Interviewer: A lysine on one strand of peptidyl-tRNA hydrolase stands out at this site, offering both a hydrocarbon stem and a charged tip. That enzyme is our target, and its sequence is: MVLVARKDLKLSAGKLAVQCAHAATSCTLVATRNEKRLFERWKNNGARKICLQVDNLQSLQVIAGQAQSANLITHIVKDAGHTEIPPGTVTVLGIGPGPRRSIDAIVRELKPY

The starting design, a 65-residue helical minibinder, is: GVEEAIEEAMEIVANMSTEDLEIFAKYFEFLDEPGADIEELKKFMSEEQLKRLREILREKFGIEI

Predicted complex (target, then binder):
Amino acid sequence: MVLVARKDLKLSAGKLAVQCAHAATSCTLVATRNEKRLFERWKNNGARKICLQVDNLQSLQVIAGQAQSANLITHIVKDAGHTEIPPGTVTVLGIGPGPRRSIDAIVRELKPY
Amino acid sequence: GVEEAIEEAMEIVANMSTEDLEIFAKYFEFLDEPGADIEELKKFMSEEQLKRLREILREKFGIEI
Repeated sequence: MVLVARKDLKLSAGKLAVQCAHAATSCTLVATRNEKRLFERWKNNGARKICLQVDNLQSLQVIAGQAQSANLITHIVKDAGHTEIPPGTVTVLGIGPGPRRSIDAIVRELKPY
Repeated sequence: GVEEAIEEAMEIVANMSTEDLEIFAKYFEFLDEPGADIEELKKFMSEEQLKRLREILREKFGIEI
């Protein structure tokens, strides 16, 4: 599982951690419902998870489009206006769990957060 | 720092049961609504689910509801 977070938003550690938890929860739940074999494989292999960064919304949207086109589990988290940023601001993209090679092909050039 | 907080949050989610994930997903779906009020969340959760959500948020994220 990969999370792609917007570093340009400069969210506090606590707020960003909750946004990442949101994305991870939604992606994992989809996997348990629709991709049970992928979920079990991911969990049995140590539930691999990594947070990567992008510098702007456009870069996040490109990564999301590539993941969606590859039929990977995706979830886009938007802030609902309970923070210091405008309502509907995209914060985190969740990808997977899924085939490691398919995910790596999309995110391999992204830096760790 | 920030990197460690994110890693902790992701580890917490990765170790949740399916039942806990469903509770947490309802919480996040509710938070996606503009003007969400915590009293409205109670309409979508049983007393048992709300108790469990409150435990997770307090113990794992330091959040009181």

How do they meet?

Designer: All the structures and binding changes here are computed, not measured. Binder helix 1 runs from target A13 past C20 to that lysine, K49, which forms a salt bridge with binder E11. Helix 2 lies against target H22, T25 and L29. Each trial modifies the reference, meaning the best design so far, and is compared with it.

Interviewer: Does L31->M, in helix 2, hurt or help binding?

Designer: Neither, by prediction. Leucine only grazes target A80 and H82, while methionine rests against H82. That closer contact brings no clear benefit, so the starting design remains the reference.

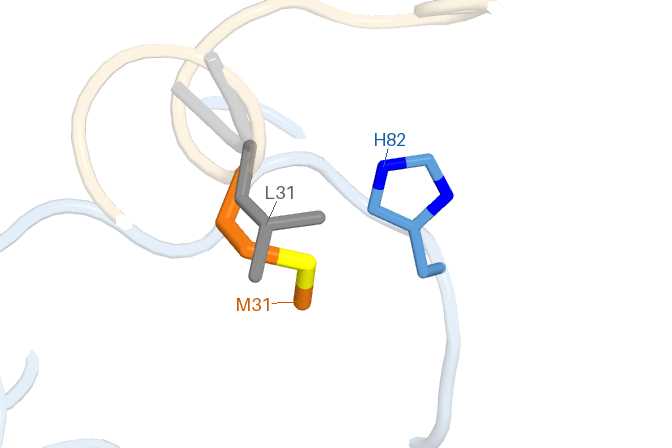
L31->M beside target H82, with the old side chain gray, the new one orange and target residues blue. In every panel, a dashed line is a polar contact in that particular model; the discussion ignores those that don't recur across predictions.

Interviewer: How does M10->H + F28->L change affinity?

Designer: It is predicted to lower it sharply. M10 in helix 1 sits against target L3 and K49, and F28 in helix 2 covers target V18, A21, H22 and T25. The variant cannot be placed reliably on the target. A polar ring at 10 and a smaller side chain at 28 could each weaken the hydrophobic packing.

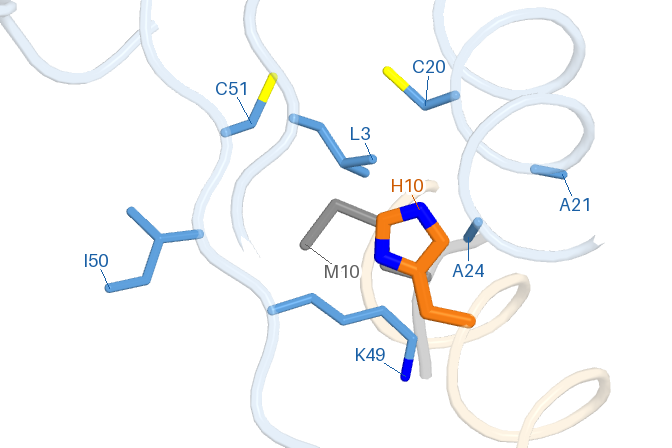
M10->H among target L3, C20, A24 and K49.

Interviewer: Is A25->Q, in helix 2, an improvement over the reference?

Designer: Yes, a predicted improvement, and it becomes the reference. Alanine hardly reaches target T25 and L29, whereas the longer glutamine lies against L29. Binder L21 also gains L29, and the backbone of binder A14 hydrogen-bonds to target K43, though binder F24 loosens from target T25. The extra reach plausibly helps.

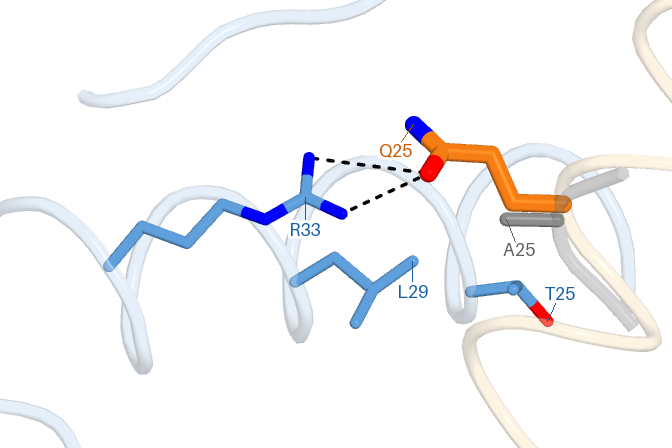
A25->Q near target T25, L29 and R33.

Interviewer: Is complex formation favoured or disfavoured by M10->L + T18->I?

Designer: Favoured in the predictions, and both carry forward. Leucine at 10 keeps target L3 and K49 and exchanges I50 for C20. In helix 2, isoleucine reaches target T32, where threonine has no steady partner. Either a better hydrophobic fit or the added contact could be responsible.

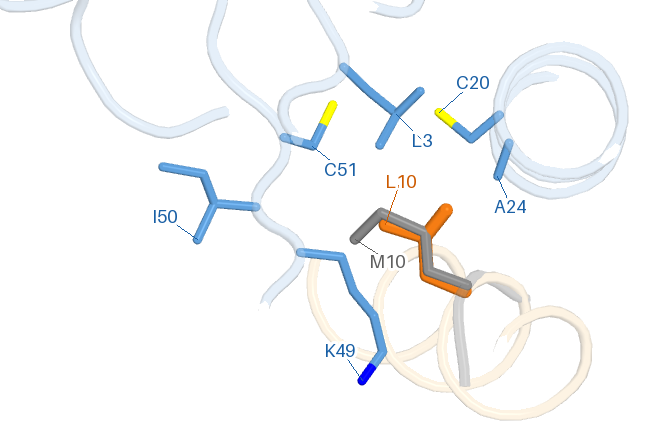
M10->L among target L3, C20, K49 and I50.

Interviewer: Does A9->N + M16->Y hurt or help?

Designer: It hurts predicted binding badly. Position 9 in helix 1 still meets target A17, but a larger, polar amide may suit that methyl group poorly. In the following loop, tyrosine loses methionine's faint touch on target K43. Binder I6 also loses target C20 and Y113, although binder D32 gains a hydrogen bond to target H22.

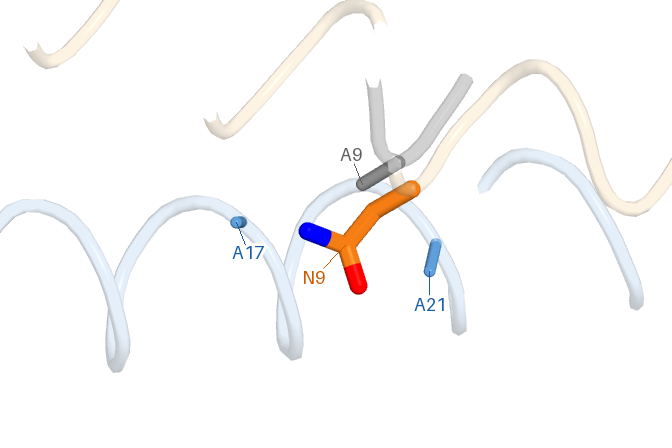
A9->N beside target A17 and A21.

Interviewer: What does A14->S, in helix 1, do to affinity?

Designer: It is expected to lower it. Alanine rests on target K49, with its backbone bonded to target K43. Serine instead hydrogen-bonds to K49, and binder E11 loses its packing and salt bridge there. The hydroxyl may compete with the glutamate for the lysine.

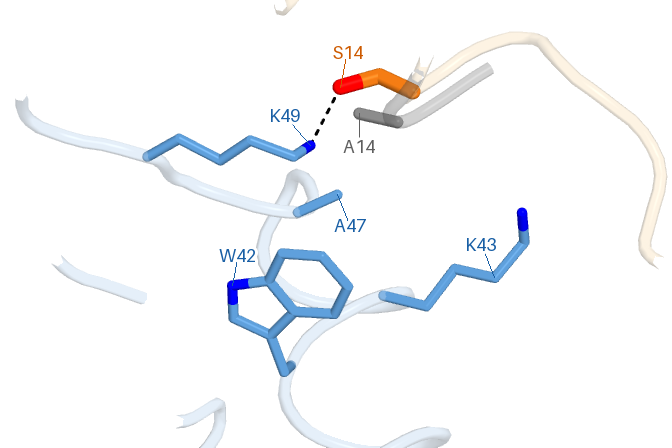
A14->S near target W42, K43, A47 and K49.

Interviewer: Does I6->F + F24->M improve on the reference?

Designer: No, it's a large predicted step backward. I6 in helix 1 nestles among target L16, C20, C51 and Y113. Phenylalanine loses C20, perhaps because its ring cannot sit as deeply, and binder A14 loses target K43 and K49. Position 24 in helix 2 only brushes target T25 with either side chain. A new salt bridge from binder E22 to target R33 does not rescue the pair.

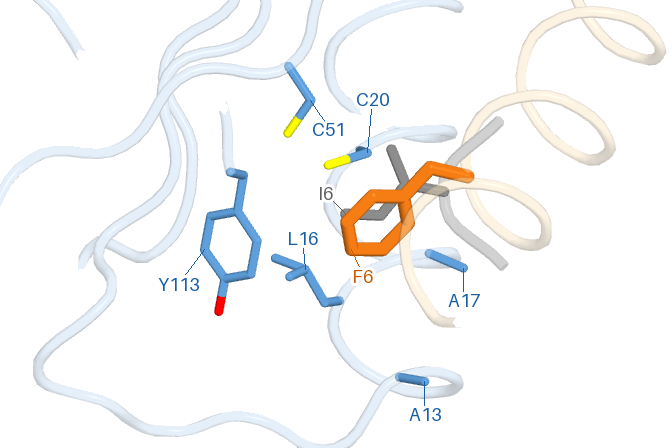
I6->F among target L16, C20, C51 and Y113.

Interviewer: Does L31->M + E39->S favour or disfavour the complex?

Designer: It favours the modelled complex, and both join the reference. Methionine keeps the backbone hydrogen bond that leucine now makes to target H82 and adds packing there, while binder F24 regains target T25. Position 39 in helix 3 has no steady contact either way. L31->M alone is neutral in the starting design, so the gain could reflect the serine, the altered background or the combination.

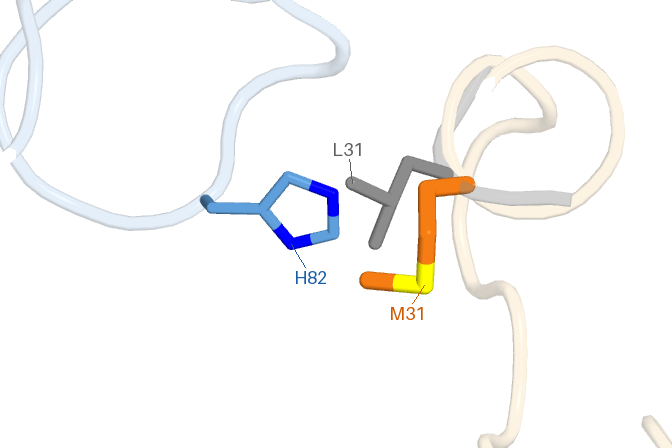
L31->M next to target H82.

Interviewer: Does L10->F + F61->W help or hurt?

Designer: It hurts greatly, by prediction. Position 10 still meets target L3, C20 and K49, and position 61 in helix 4 still meets target A21. But binder I6 loses target C20 and Y113, and binder E11 stops packing against target K49. One or both larger side chains may prop helix 1 away from the surface.

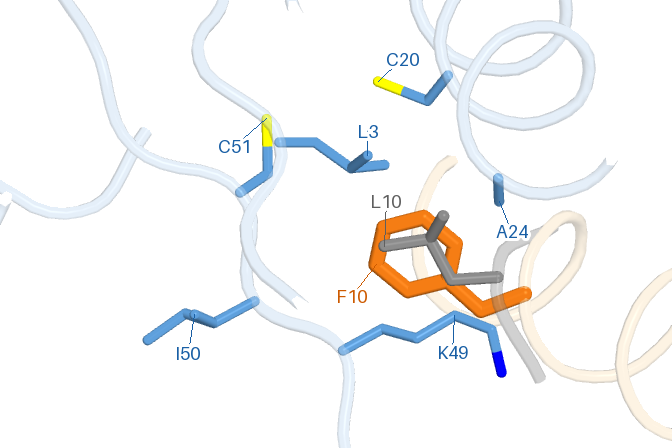
L10->F among target L3, C20, A24 and K49.

Interviewer: How does affinity respond to V2->R + M31->G?

Designer: Computed affinity falls steeply. At the start of helix 1, arginine keeps valine's contacts with target A13 and Y113, adds L16 and hydrogen-bonds to the target L11 backbone. Glycine, however, gives up the packing and hydrogen bond at target H82, and may loosen helix 2. Binder E11 also loses its salt bridge. Neither change can be blamed alone.

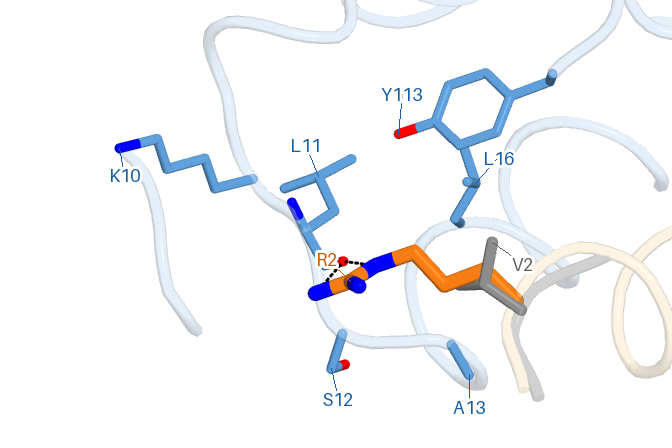
V2->R near target L11, A13, L16 and Y113.

Interviewer: Is E19->P an improvement?

Designer: No, it's predicted to be on par, so the reference stands. Neither residue contacts the target steadily, though binder F24 slips from target T25. Position 19 lies near the start of helix 2, where proline is often tolerated because the helix does not need that backbone amide hydrogen.

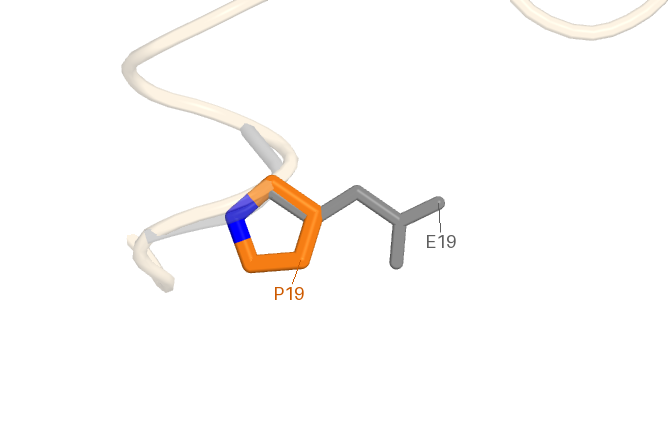
E19->P, with no target residue close enough to draw.

Interviewer: Is complex formation favoured by D32->E + G62->D?

Designer: It is essentially unaffected in the predictions, and neither is kept. D32 in helix 2 skims target H22, K78 and A80. The longer glutamate lies against H22 and hydrogen-bonds to the K78 backbone. Loop position 62 stays out of contact, and binder F24 loses target T25. The new bond may merely repay the cost of displacing water.

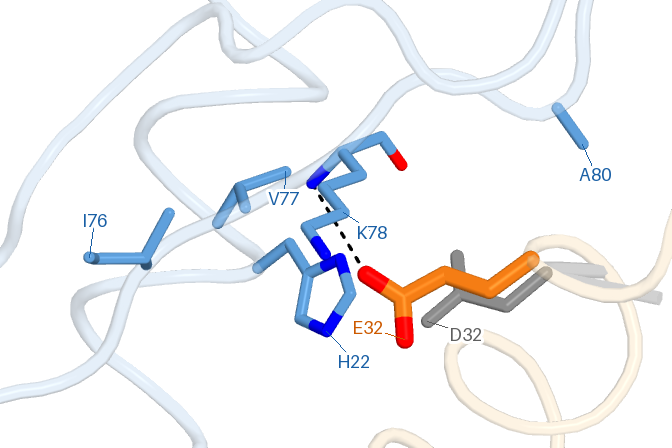
D32->E near target H22, K78 and A80.

Interviewer: Does N15->Q + I63->Y hurt or help binding?

Designer: It hurts modelled binding. N15 at the end of helix 1 lightly touches target K43, and loop residue I63 grazes target V18. Neither replacement holds a contact, and binder A14 loses its backbone bond to target K43. These peripheral residues may help seat their neighbours.

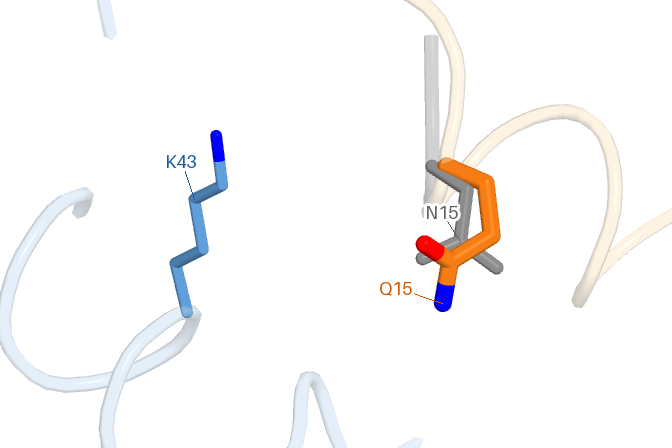
N15->Q beside target K43.

Interviewer: How does E11->P + F28->H change affinity?

Designer: Predicted affinity drops heavily, and no dependable bound arrangement emerges. Proline removes the charge that pairs with target K49 and probably distorts helix 1. Histidine puts a smaller, more polar ring where phenylalanine covers target A21, H22 and T25. Either could be enough.

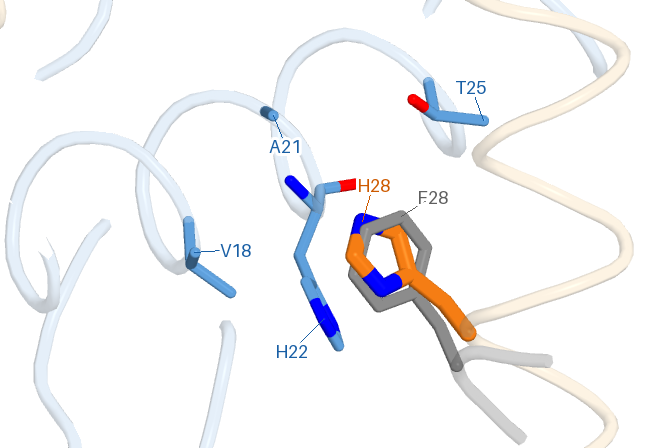
F28->H among target V18, A21, H22 and T25.

Interviewer: Is A14->S an improvement on the present reference?

Designer: No, it's a predicted step backward. Serine again replaces alanine's packing against target K49 with a hydrogen bond, and binder E11 again loses its salt bridge. This time the backbone bond to target K43 survives, which points to the disturbance at K49 as the likelier cause.

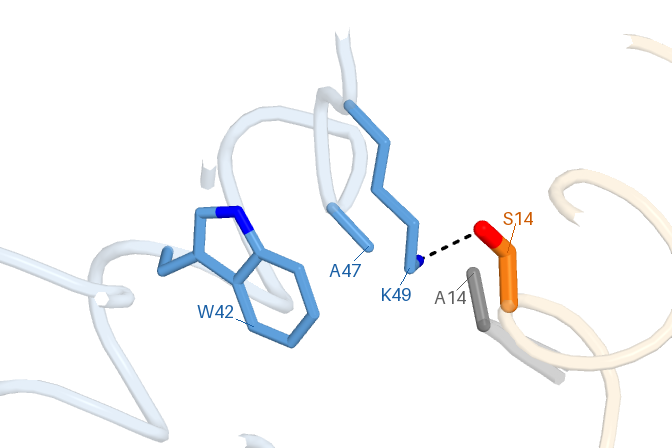
A14->S beside target W42, A47 and K49.

Interviewer: Is the complex favoured or disfavoured by I18->L + L21->F, both in helix 2?

Designer: Strongly disfavoured, as computed. Position 18 loses target T32, and position 21 goes from touching target T25, T28 and L29 to T25 alone. The binder shifts, gaining some contacts but pulling its L10 off target C20. This stretch of target helix seems to select for shape as well as hydrophobicity.

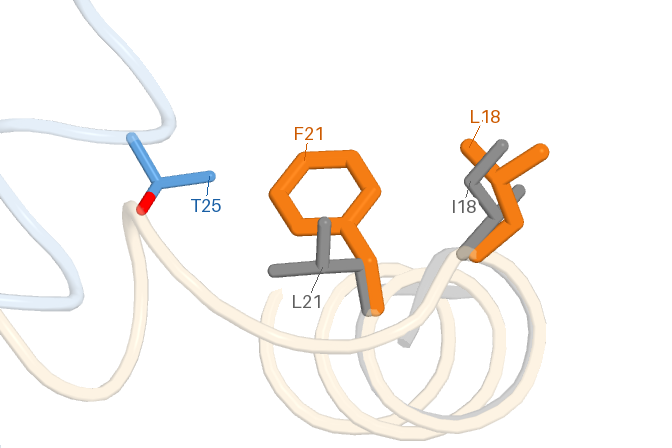
I18->L + L21->F with target T25, the old binder laid onto the new pose.

Interviewer: Does I12->T + K43->N, at the binder's own K43, hurt or help?

Designer: It helps predicted binding, and both enter the reference. Neither position 12 in helix 1 nor position 43 in helix 3 touches the target steadily, before or after, and binder F24 loses its packing against target T25. The contacts don't explain this gain.

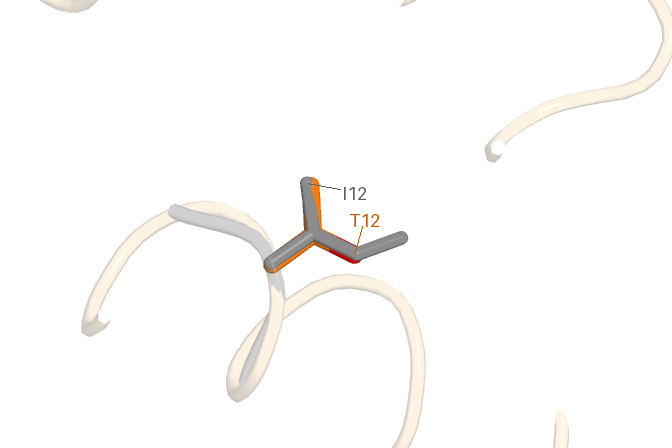
I12->T, with no target residue near enough to show.

Interviewer: What does V2->I + E3->S do to affinity?

Designer: It is expected to leave it about unchanged, so neither carries forward. Isoleucine meets the same target A13 and Y113 as valine. Serine hydrogen-bonds to the backbone of target Y113, a residue glutamate only brushes. At the tip of helix 1, water may compete for that bond.

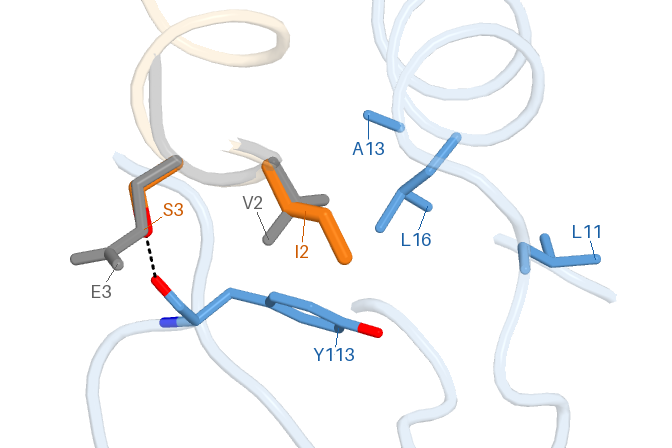
V2->I + E3->S near target L11, A13, L16 and Y113.

Interviewer: Does A14->S + R54->K improve on the reference?

Designer: No, predicted binding slips backward. Position 54 in helix 4 has no steady target contact with either residue. Serine once more trades packing for a hydrogen bond to target K49, and binder E11 loses its salt bridge. Given the trials of A14->S alone, serine is the likely cause.

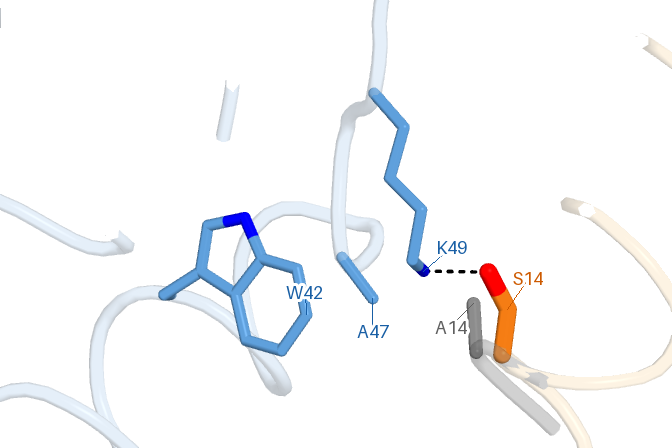
A14->S with target W42, A47 and K49.

Interviewer: Which design comes out best overall?

Designer: The one carrying M10->L + I12->T + T18->I + A25->Q + L31->M + E39->S + K43->N. It is predicted to bind far better than the start, with a confidently modelled interface. Its sequence is: GVEEAIEEALETVANMSIEDLEIFQKYFEFMDEPGADISELKNFMSEEQLKRLREILREKFGIEI

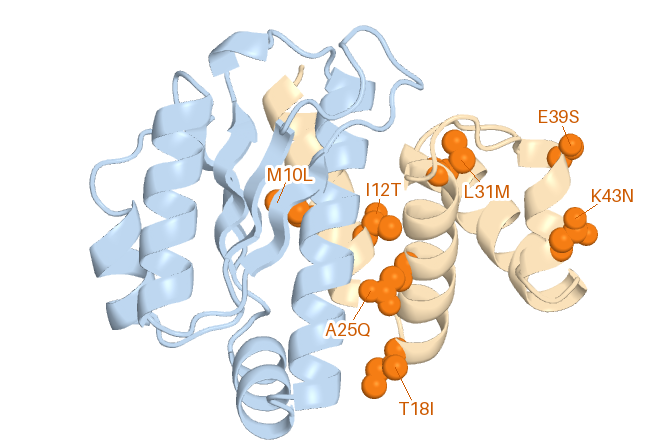
The final complex, with the target pale blue, the binder pale orange and side chains that differ from the start as orange spheres.

Interviewer: What does this target want from a binder?

Designer: The predictions favour compact nonpolar side chains along helix 1: I6 and L10 around target C20, with V2, A5, A9 and V13 against the target's alanine-rich helix. The best-supported preference is alanine at 14, which leaves target K49 free to pair with binder E11.

On helix 2, they favour branched I18 and L21 against the target stretch from T25 to T32, and aromatic F28 over target A21, H22 and T25. Binder Q25 supplies a long polar side chain that reaches target L29 and, in the final design, hydrogen-bonds to target R33. Flexible M31 meets target H82.

They disfavour serine at 14, and also variants with aromatic bulk at 6, 10 or 21, polar residues at 9 or 10, a replacement for F28, proline at 11 or glycine at 31, although those all come from paired changes. Above all, they argue against gaining a hydrogen bond at the expense of close packing or the salt bridge to target K49.